# Antibody Fv substitutions against an IS200-like transposase

The target is an IS200-like transposase from Pseudomonadota: MARLPRIVIPGHPHHITQRGNRRSRVFFDEGDYVLYVDLLSEAALKFGTEIWSYCLMPNHVHLIAVPSDKNGLRETFADAAILAISMHT

The starting Fv, numbered sequentially along each chain: VH: QVQLQESGPGLVAPSQSLSITCTVSGFSLTYYSVNWVRQPPGKGLEWLGMILSIDLELYNSALKSRLSISKDNSKSQVFLKMNSLHTDDTARYYCARGRLGSMNYWGQGTTLTVSS VL: DIVLTQSPASLSASVGETVTITCRASGNIGYTLAWYQQKQGKSPQLLVYYTSNLADGVPSRFSGSGSGTQYSLKINSLQPDDFGSYYCQHRRYLPATFGGGTKLEIK

Backbone model:
């Protein structure tokens, strides 16, 4: 689940974190990282969000993202997070 | 129009290094991954590795010690380097745009021959 | 590594026939199977992704199906342009792997 900042300023960098439910692993292998990044990139393109940097760890993710509007972060990360969670069922 | 084109040396001696450039157009490397795949003459396809839109490189573990993938987003280029070449590395080398577990656009490939 | 076993390895068929090619995975790959066509001397071209979705420009006479470890590609009403080699591919786990191929020849 993504932790989004309370105040979103379009065009400025924001720190985003995502963790696995119940402290579980999000990524079990390198294939999970690829699928996550593909989903995130598609959502980022769709909603006009830039990804400036990343740190992908087995149980959580840190990102720097730049939205084009005040809802861009929520829209981008909700879409990617839903698909990433469904991969493990 | 999405296009990818590989450019490489053609013939290289054993133990030397390979450098192949994939030049892309019609899409941004900041949003799409690029994969490298090879095909020995008369044989099947082998995935070598990829570079993600976020500059993370992933490699086939069997080849990881000899491979390096990098890119230049501003030049729309992806680079494959392979060290310590063997004659078994003779193949056609492809770059391909990745999406959701598949490779939806491929270059024409470039042939590498490793021979004395 | 996931091994993909294609069958048959080769197949002869006439224009207008319907053929089915199968791909068996050594482990559950969760619908992450793609199919490619490769004509002699050309690069592979994506036909189907995520088991059953047709790539852009692929005729509807191609269809994919399957789940878990068993997948298939069906080609209805073969056309002269359909002859060549077919490969399945997965990316559930790394490395991505391809099947050994099926060569489809005109009778």
């Amino acid at each position: 689940m993504a932790r989004l900042p309370r105040i979103v300023i379009p065009g400025h960098p924001h720190h985003i974190t995502q963790r696995g439910n119940r402290r579980s692993r999000v990524f079990f292998d390198e294939g999970d990282y690829v699928l996550y990044v593909d989903l995130l990139s598609e959502a980022a393109l769709k909603f006009g969000t830039e990804i400036w940097s990343y740190c992908l760890m087995p149980n959580h993710v840190h990102l720097i993202a730049v939205p084009s509007d005040k809802n861009g972060l929520r829209e981008t990360f909700a879409d990617a997070a839903i698909l990433a969670i469904s991969m493990h069922t | 129009q999405v296009q990818l084109q590989e450019s490489g040396p053609g013939l290289v001696a054993p133990s030397q290094s390979l450098s192949i450039t994939c030049t892309v157009s019609g899409f941004s490397l900041t949003y799409y991954s690029v994969n490298w795949v090879r095909q020995p003459p008369g044989k099947g396809l082998e995935w070598l590795g990829m570079i993600l839109s976020i500059d993370l490189e992933l490699y086939n573990s069997a080849l990881k010690s000899r491979l390096s993938i990098s890119k230049d987003n501003s030049k729309s280029q992806v680079f494959l380097k392979m060290n310590s070449l063997h004659t078994d590395d003779t193949a056609r080398y492809y770059c391909a745009r990745g999406r959701l577990g598949s490779m939806n656009y491929w270059g024409q490939g470039t042939t590498l021959t490793v021979s004395s | 590594d996931i091994v993909l076993t294609q069958s048959p390895a080769s197949l002869s068929a006439s224009v207008g026939e319907t053929v089915t090619i199968t791909c068996r995975a050594s482990g559950n790959i969760g619908y992450t199977l793609a199919w490619y066509q490769q004509k002699q001397g050309k690069s592979p071209q994506l036909l189907v992704y995520y088991t059953s979705n047709l790539a852009d420009g692929v005729p509807s006479r191609f269809s994919g199906s399957g789940s878990g470890t068993q997948y298939s590609l069906k080609i209805n009403s073969l056309q002269p342009d359909d002859f060549g080699s077919y490969y399945c591919q997965h990316r559930r786990y790394l490395p991505a792997t391809f099947g050994g191929g099926t060569k489809l020849e005109i009778k």

All structures and binding effects described here are computed, not measured.

## Variant 1

Is the version with heavy-chain Thr30Val and Ser53Phe a better binder than the starting design? Yes, it is predicted to bind better and becomes the reference, the design on which further substitutions are made.

In CDR-H2, Ser53 hydrogen-bonds to target Ser41, whereas Phe53 lies against target Val37, Leu40, Ser41 and Ile51. In CDR-H1, Val30 reaches target Glu50, where threonine has no steady contact. Light-chain Arg91 also gains a salt bridge to target Asp38. The ring plausibly suits its largely nonpolar patch, but neither substitution can be credited alone.

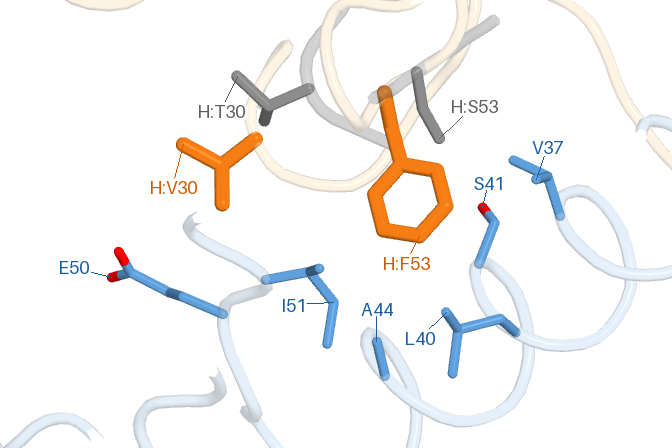
Heavy-chain Ser53Phe and Thr30Val near target Val37, Leu40, Ser41, Glu50 and Ile51, with old side chains gray, new ones orange and target residues blue. Throughout, dashed lines are the polar contacts of just the one model drawn; some don't hold up in repeat predictions, and the text doesn't count them.

## Variant 2

Is there any binding benefit from heavy-chain Tyr32His with light-chain Leu94Ile? Yes, there is a predicted benefit, and both join the reference.

His32 in CDR-H1 only grazes target Leu45, which tyrosine rests against. Ile94 in CDR-L3 keeps target Glu30 but loses Val34 in this model. These reduced contacts do not explain the gain.

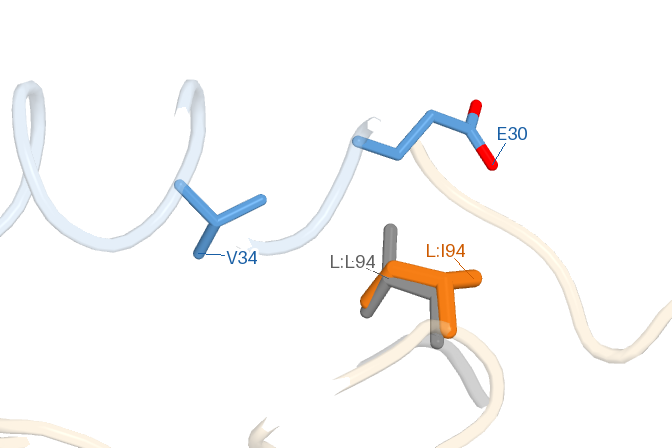
Light-chain Leu94Ile beside target Glu30 and Val34.

## Variant 3

Does light-chain Tyr50Phe hurt binding? No, predicted binding is essentially unchanged, and the reference stands.

This CDR-L2 residue brushes target Met87 as tyrosine and target Leu35 as phenylalanine. So peripheral a position probably has little use for the hydroxyl.

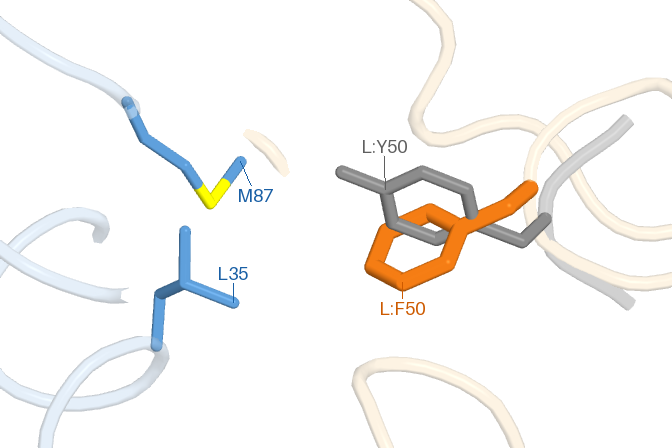
Light-chain Tyr50Phe with target Leu35 and Met87.

## Variant 4

Do heavy-chain Leu52Ile and Gly101Ser make a better binder than the reference? No, they make a poorer one in the prediction.

Leu52 in CDR-H2 touches target Val34 and Val37, while isoleucine keeps only Val37. In CDR-H3, Ser101 preserves glycine's backbone hydrogen bond to target Asp38, although neighboring Leu100 stops packing there. Lost packing is a plausible cause.

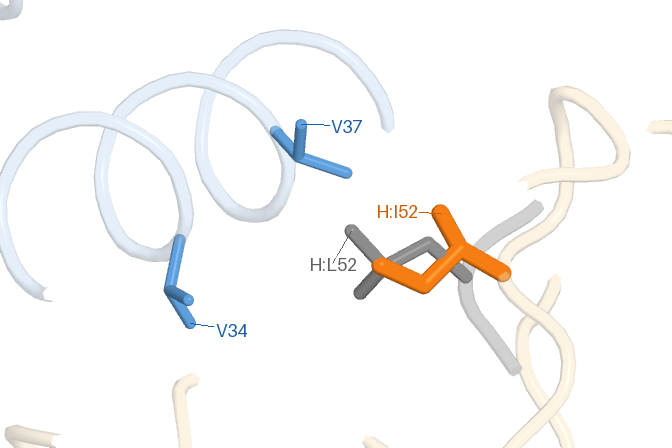
Heavy-chain Leu52Ile beside target Val34 and Val37.

## Variant 5

Does binding gain anything from heavy-chain Val30Glu with Leu56Arg? No, the pair is a large predicted liability.

Arg56 in CDR-H2 keeps leucine's contact with target Tyr54 and adds a salt bridge to target Glu30. However, heavy-chain position 30 loses target Glu50, perhaps through repulsion between like charges, and heavy-chain Leu52 loses target Val34. The new bridge apparently cannot compensate.

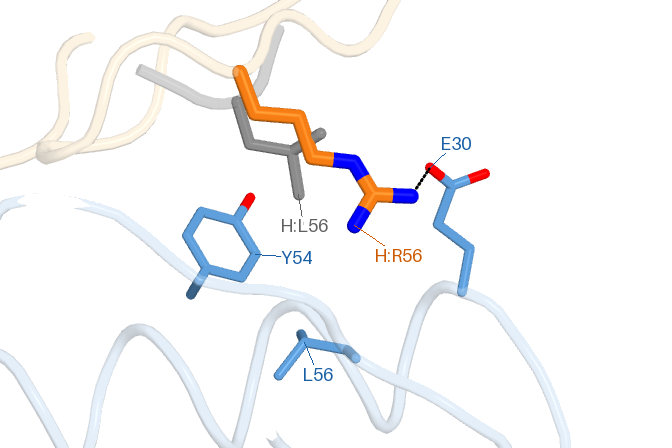
Heavy-chain Leu56Arg with target Glu30, Tyr54 and Leu56.

## Variant 6

Does light-chain Arg91Phe hurt binding? Yes, it is predicted to weaken it.

Arg91 in CDR-L3 lies against target Val34 and pairs with target Asp38. Phenylalanine does neither and only skims target Gly31. A rigid, nonpolar ring seems ill suited to a spot beside a carboxylate.

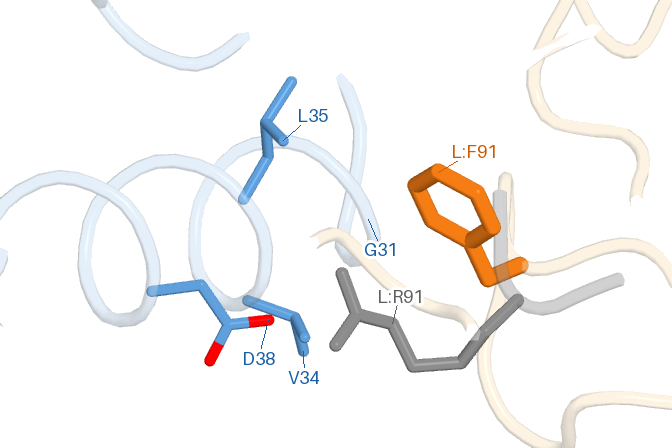
Light-chain Arg91Phe near target Gly31, Val34 and Asp38.

## Variant 7

Is the version with heavy-chain Leu58Asn and light-chain Arg91Gln a better binder? No, it is computed to be on par with the reference, which stays.

Leu58 in CDR-H2 rests on target Glu30 and Val34, which asparagine hardly reaches. Gln91 likewise makes only faint contact with target Val34 and Asp38. The salt bridge therefore appears dispensable, at least in this pairing, and polar glutamine may fit where phenylalanine does not.

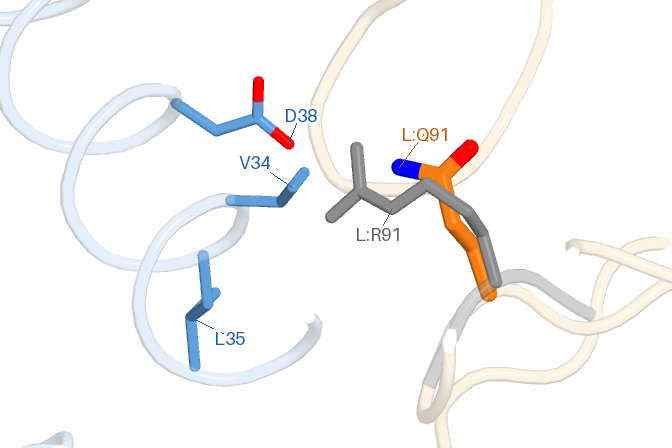
Light-chain Arg91Gln near target Val34, Leu35 and Asp38.

## Variant 8

Is there any benefit from heavy-chain Leu52Arg with Leu56Val? None, as modelled binding gets worse.

Arg52 keeps target Val37, hydrogen-bonds to the backbone of target Val34 and forms a salt bridge with target Asp38. Meanwhile, heavy-chain Gly101 loses its bond to that aspartate, and the shorter Val56 scarcely meets target Tyr54. The new polar contacts may not repay the lost packing and the cost of burying a charge.

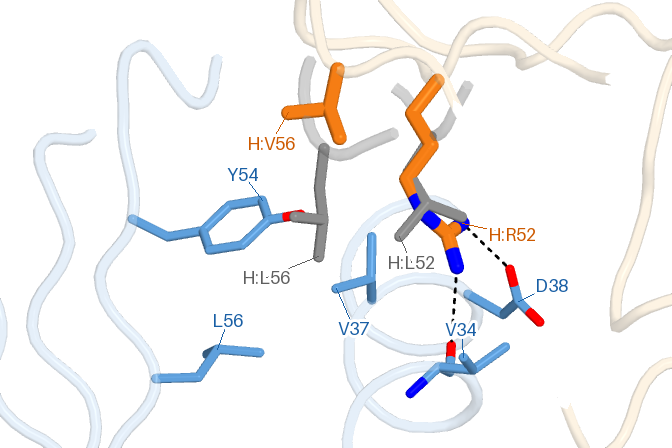
Heavy-chain Leu52Arg and Leu56Val with target Val34, Val37, Asp38 and Tyr54.

## Variant 9

Do heavy-chain Leu100Ile and light-chain Arg92Ser harm binding? Yes, it is expected to weaken.

Ile100 in CDR-H3 retains target Asp38 and Glu42 and adds Leu39. In CDR-L3, Ser92 gives up arginine's salt bridges to target Asp29 and Asp32. Leaving this acidic patch unpaired is the likelier cause, though neither substitution is tested alone.

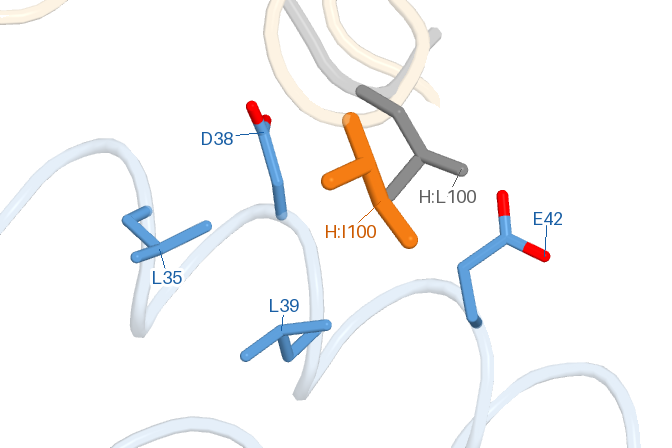
Heavy-chain Leu100Ile among target Leu35, Asp38, Leu39 and Glu42.

## Variant 10

Do heavy-chain Tyr31Asp and Gly101Met improve on the reference? No, this is predicted to be a far poorer binder.

In the reference, Tyr31 of CDR-H1 covers target Ala44, Leu45 and Thr49, and Gly101 bonds to target Asp38. The variant cannot be placed reliably, so its contacts are unknown. Either added negative charge near an acidic surface or added bulk in CDR-H3 could be responsible.

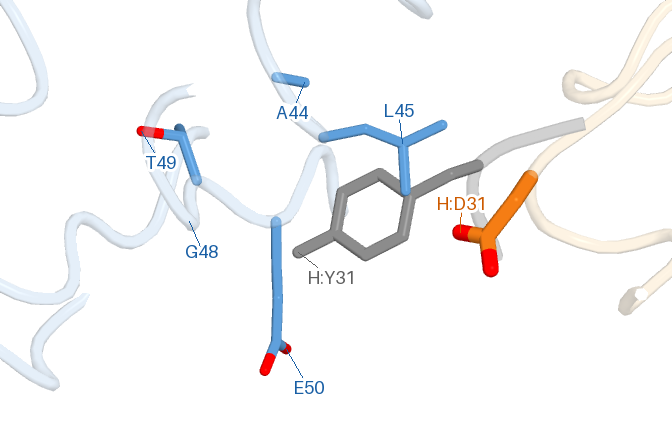
Heavy-chain Tyr31Asp with target Ala44, Leu45, Thr49 and Glu50.

## Variant 11

Does binding benefit from heavy-chain Ile54Arg with light-chain Tyr93Asn? No, the pair is a predicted liability.

Ile54 in CDR-H2 nestles among target Val37, Ile51 and Tyr54. Arginine keeps Tyr54 but trades the other two for packing on target Trp52 and a hydrogen bond to its backbone. Asn93 in CDR-L3 still meets target Asp29, so the loss of nonpolar contact at position 54 is the more visible explanation.

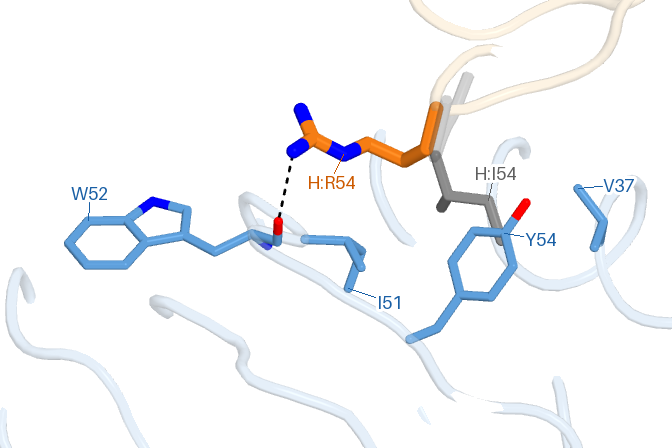
Heavy-chain Ile54Arg with target Val37, Ile51, Trp52 and Tyr54.

## Variant 12

Does heavy-chain Tyr31Arg hurt binding? Yes, computed binding is worse.

Arginine keeps target Leu45, gains a backbone hydrogen bond to target Ser41 and forms a salt bridge with target Glu50. It loses target Ala44 and Thr49, while heavy-chain Val30 loses Glu50. This single substitution suggests that the ring's broad packing is worth more than a charge pair.

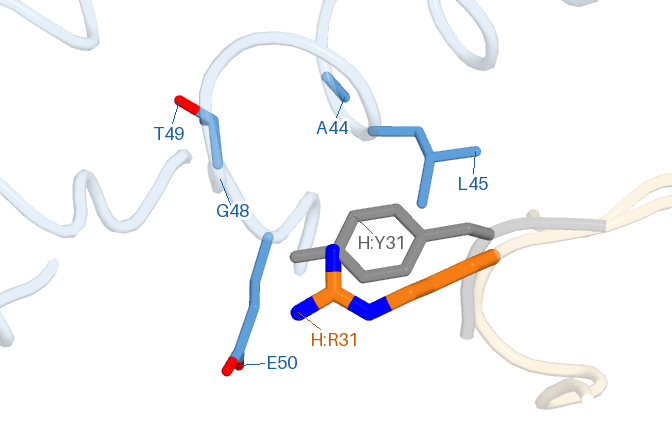
Heavy-chain Tyr31Arg near target Ala44, Leu45, Thr49 and Glu50.

## Variant 13

Is the heavy-chain Ile54Val version a better binder than the reference? No, it is predicted to be poorer.

One carbon smaller, valine still meets target Ile51 and Tyr54 but no longer reaches Val37. Heavy-chain Val30 also loses target Glu50. Position 54 seems to need reach as well as hydrophobicity.

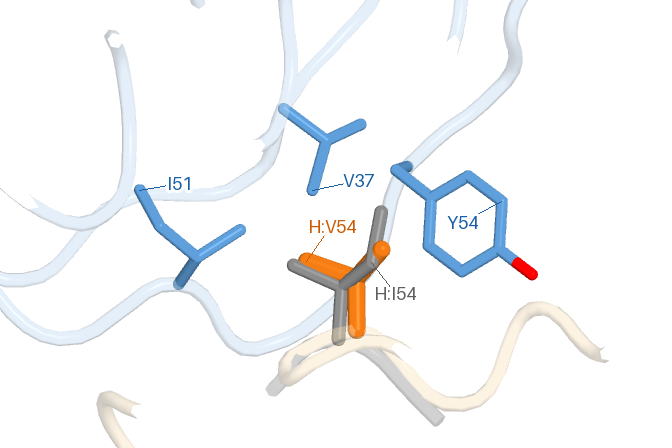
Heavy-chain Ile54Val beside target Val37, Ile51 and Tyr54.

## Variant 14

Is there any benefit from heavy-chain Leu52Ile alone? None, and the predicted penalty is large.

Isoleucine again holds target Val37 and loses Val34, and heavy-chain Tyr31 loses target Thr49. Leucine and isoleucine are isomers, so branching next to the backbone probably spoils the fit. The contacts do not explain why the penalty is milder alongside heavy-chain Gly101Ser.

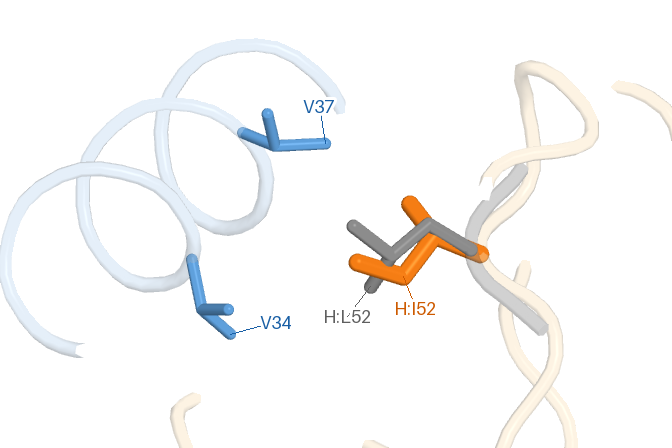
Heavy-chain Leu52Ile with target Val34 and Val37.

## Variant 15

Do heavy-chain Tyr31Gln and light-chain Ile94Trp damage binding? Yes, severely, according to the prediction.

The first removes the ring covering target Ala44, Leu45 and Thr49, and the second greatly enlarges the side chain that meets target Glu30. No dependable bound structure emerges, so lost packing and crowding remain conjectures.

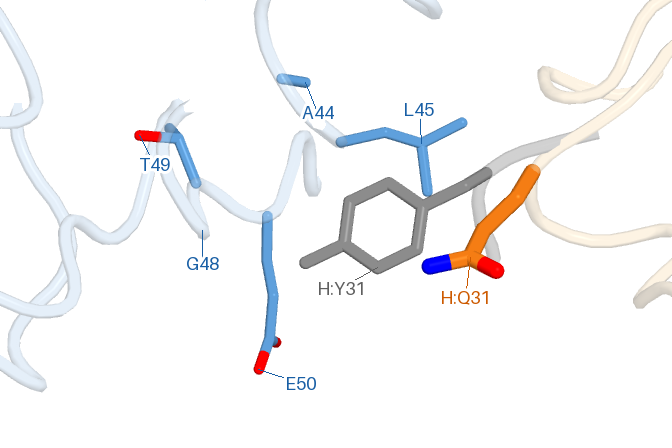
Heavy-chain Tyr31Gln with target Ala44, Leu45 and Thr49.

## Variant 16

Does the version with heavy-chain Leu52Ile and Leu56Ala bind better than the reference? No, it is modelled as binding far worse.

Position 52 once more loses target Val34, Ala56 hardly reaches target Tyr54, and heavy-chain Ile54 loses target Val37. Because Leu52Ile alone carries a large predicted penalty, the alanine's share is unclear.

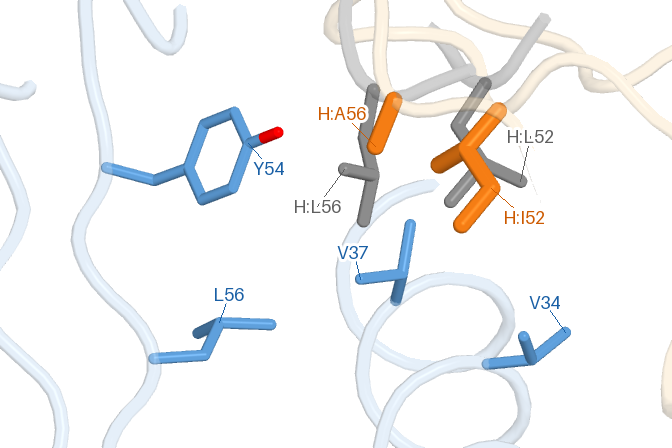
Heavy-chain Leu52Ile and Leu56Ala near target Val34, Val37 and Tyr54.

## Variant 17

Is there any binding benefit from light-chain Thr32Ile? Yes, a benefit is predicted, and this variant becomes the reference.

Thr32 in CDR-L1 has no stable target contact, while isoleucine lightly touches target Leu35. Extra nonpolar cover may help, but so faint a contact does not fully explain the gain.

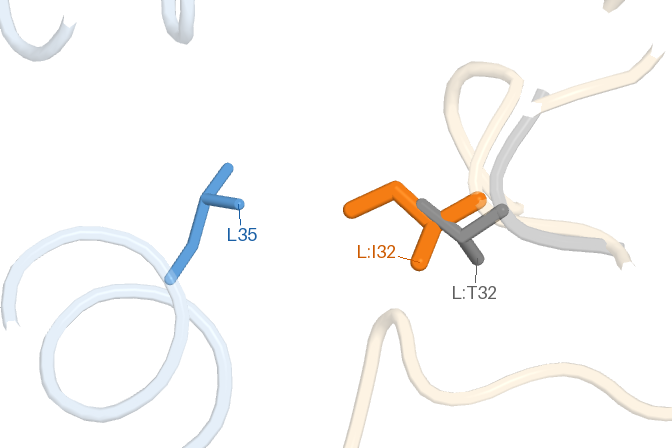
Light-chain Thr32Ile beside target Leu35.

## What the target wants from a binder

Variant 17 is the best overall, with a confidently modelled interface and far better predicted binding than the start. It carries heavy-chain Thr30Val, Tyr32His and Ser53Phe, plus light-chain Thr32Ile and Leu94Ile.

Its sequence is: VH: QVQLQESGPGLVAPSQSLSITCTVSGFSLVYHSVNWVRQPPGKGLEWLGMILFIDLELYNSALKSRLSISKDNSKSQVFLKMNSLHTDDTARYYCARGRLGSMNYWGQGTTLTVSS VL: DIVLTQSPASLSASVGETVTITCRASGNIGYILAWYQQKQGKSPQLLVYYTSNLADGVPSRFSGSGSGTQYSLKINSLQPDDFGSYYCQHRRYIPATFGGGTKLEIK

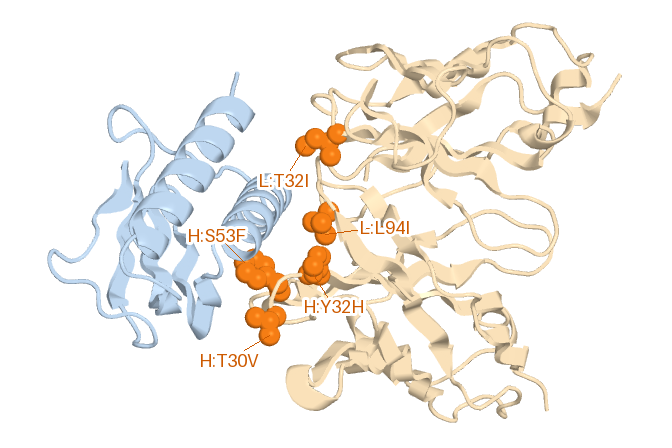
The final complex, with the target pale blue, the binder pale orange and side chains that differ from the start as orange spheres.

The predictions favor a closely fitted hydrophobic CDR-H2. Heavy-chain Leu52 spans target Val34 and Val37, while heavy-chain Phe53, Ile54 and Leu56 together cover target Val37, Leu40, Ile51 and Tyr54. They also favor tyrosine at heavy-chain 31, over target Ala44 and Leu45, and isoleucine at light-chain 32, near target Leu35.

Around this core, the favored design meets acidic residues with arginines: light-chain Arg92 pairs with target Asp29 and Asp32, and heavy-chain Arg99, never varied, with target Glu42. Target Asp38 engages the backbone of heavy-chain Gly101 and the side chain of light-chain Arg91, where a neutral polar residue may suffice.

The predictions disfavor isoleucine at heavy-chain 52, a shorter side chain at heavy-chain 54 and phenylalanine at light-chain 91. Every variant that puts a charge at heavy-chain 30, 31, 52, 54 or 56 is also predicted to bind worse, even when it gains a salt bridge.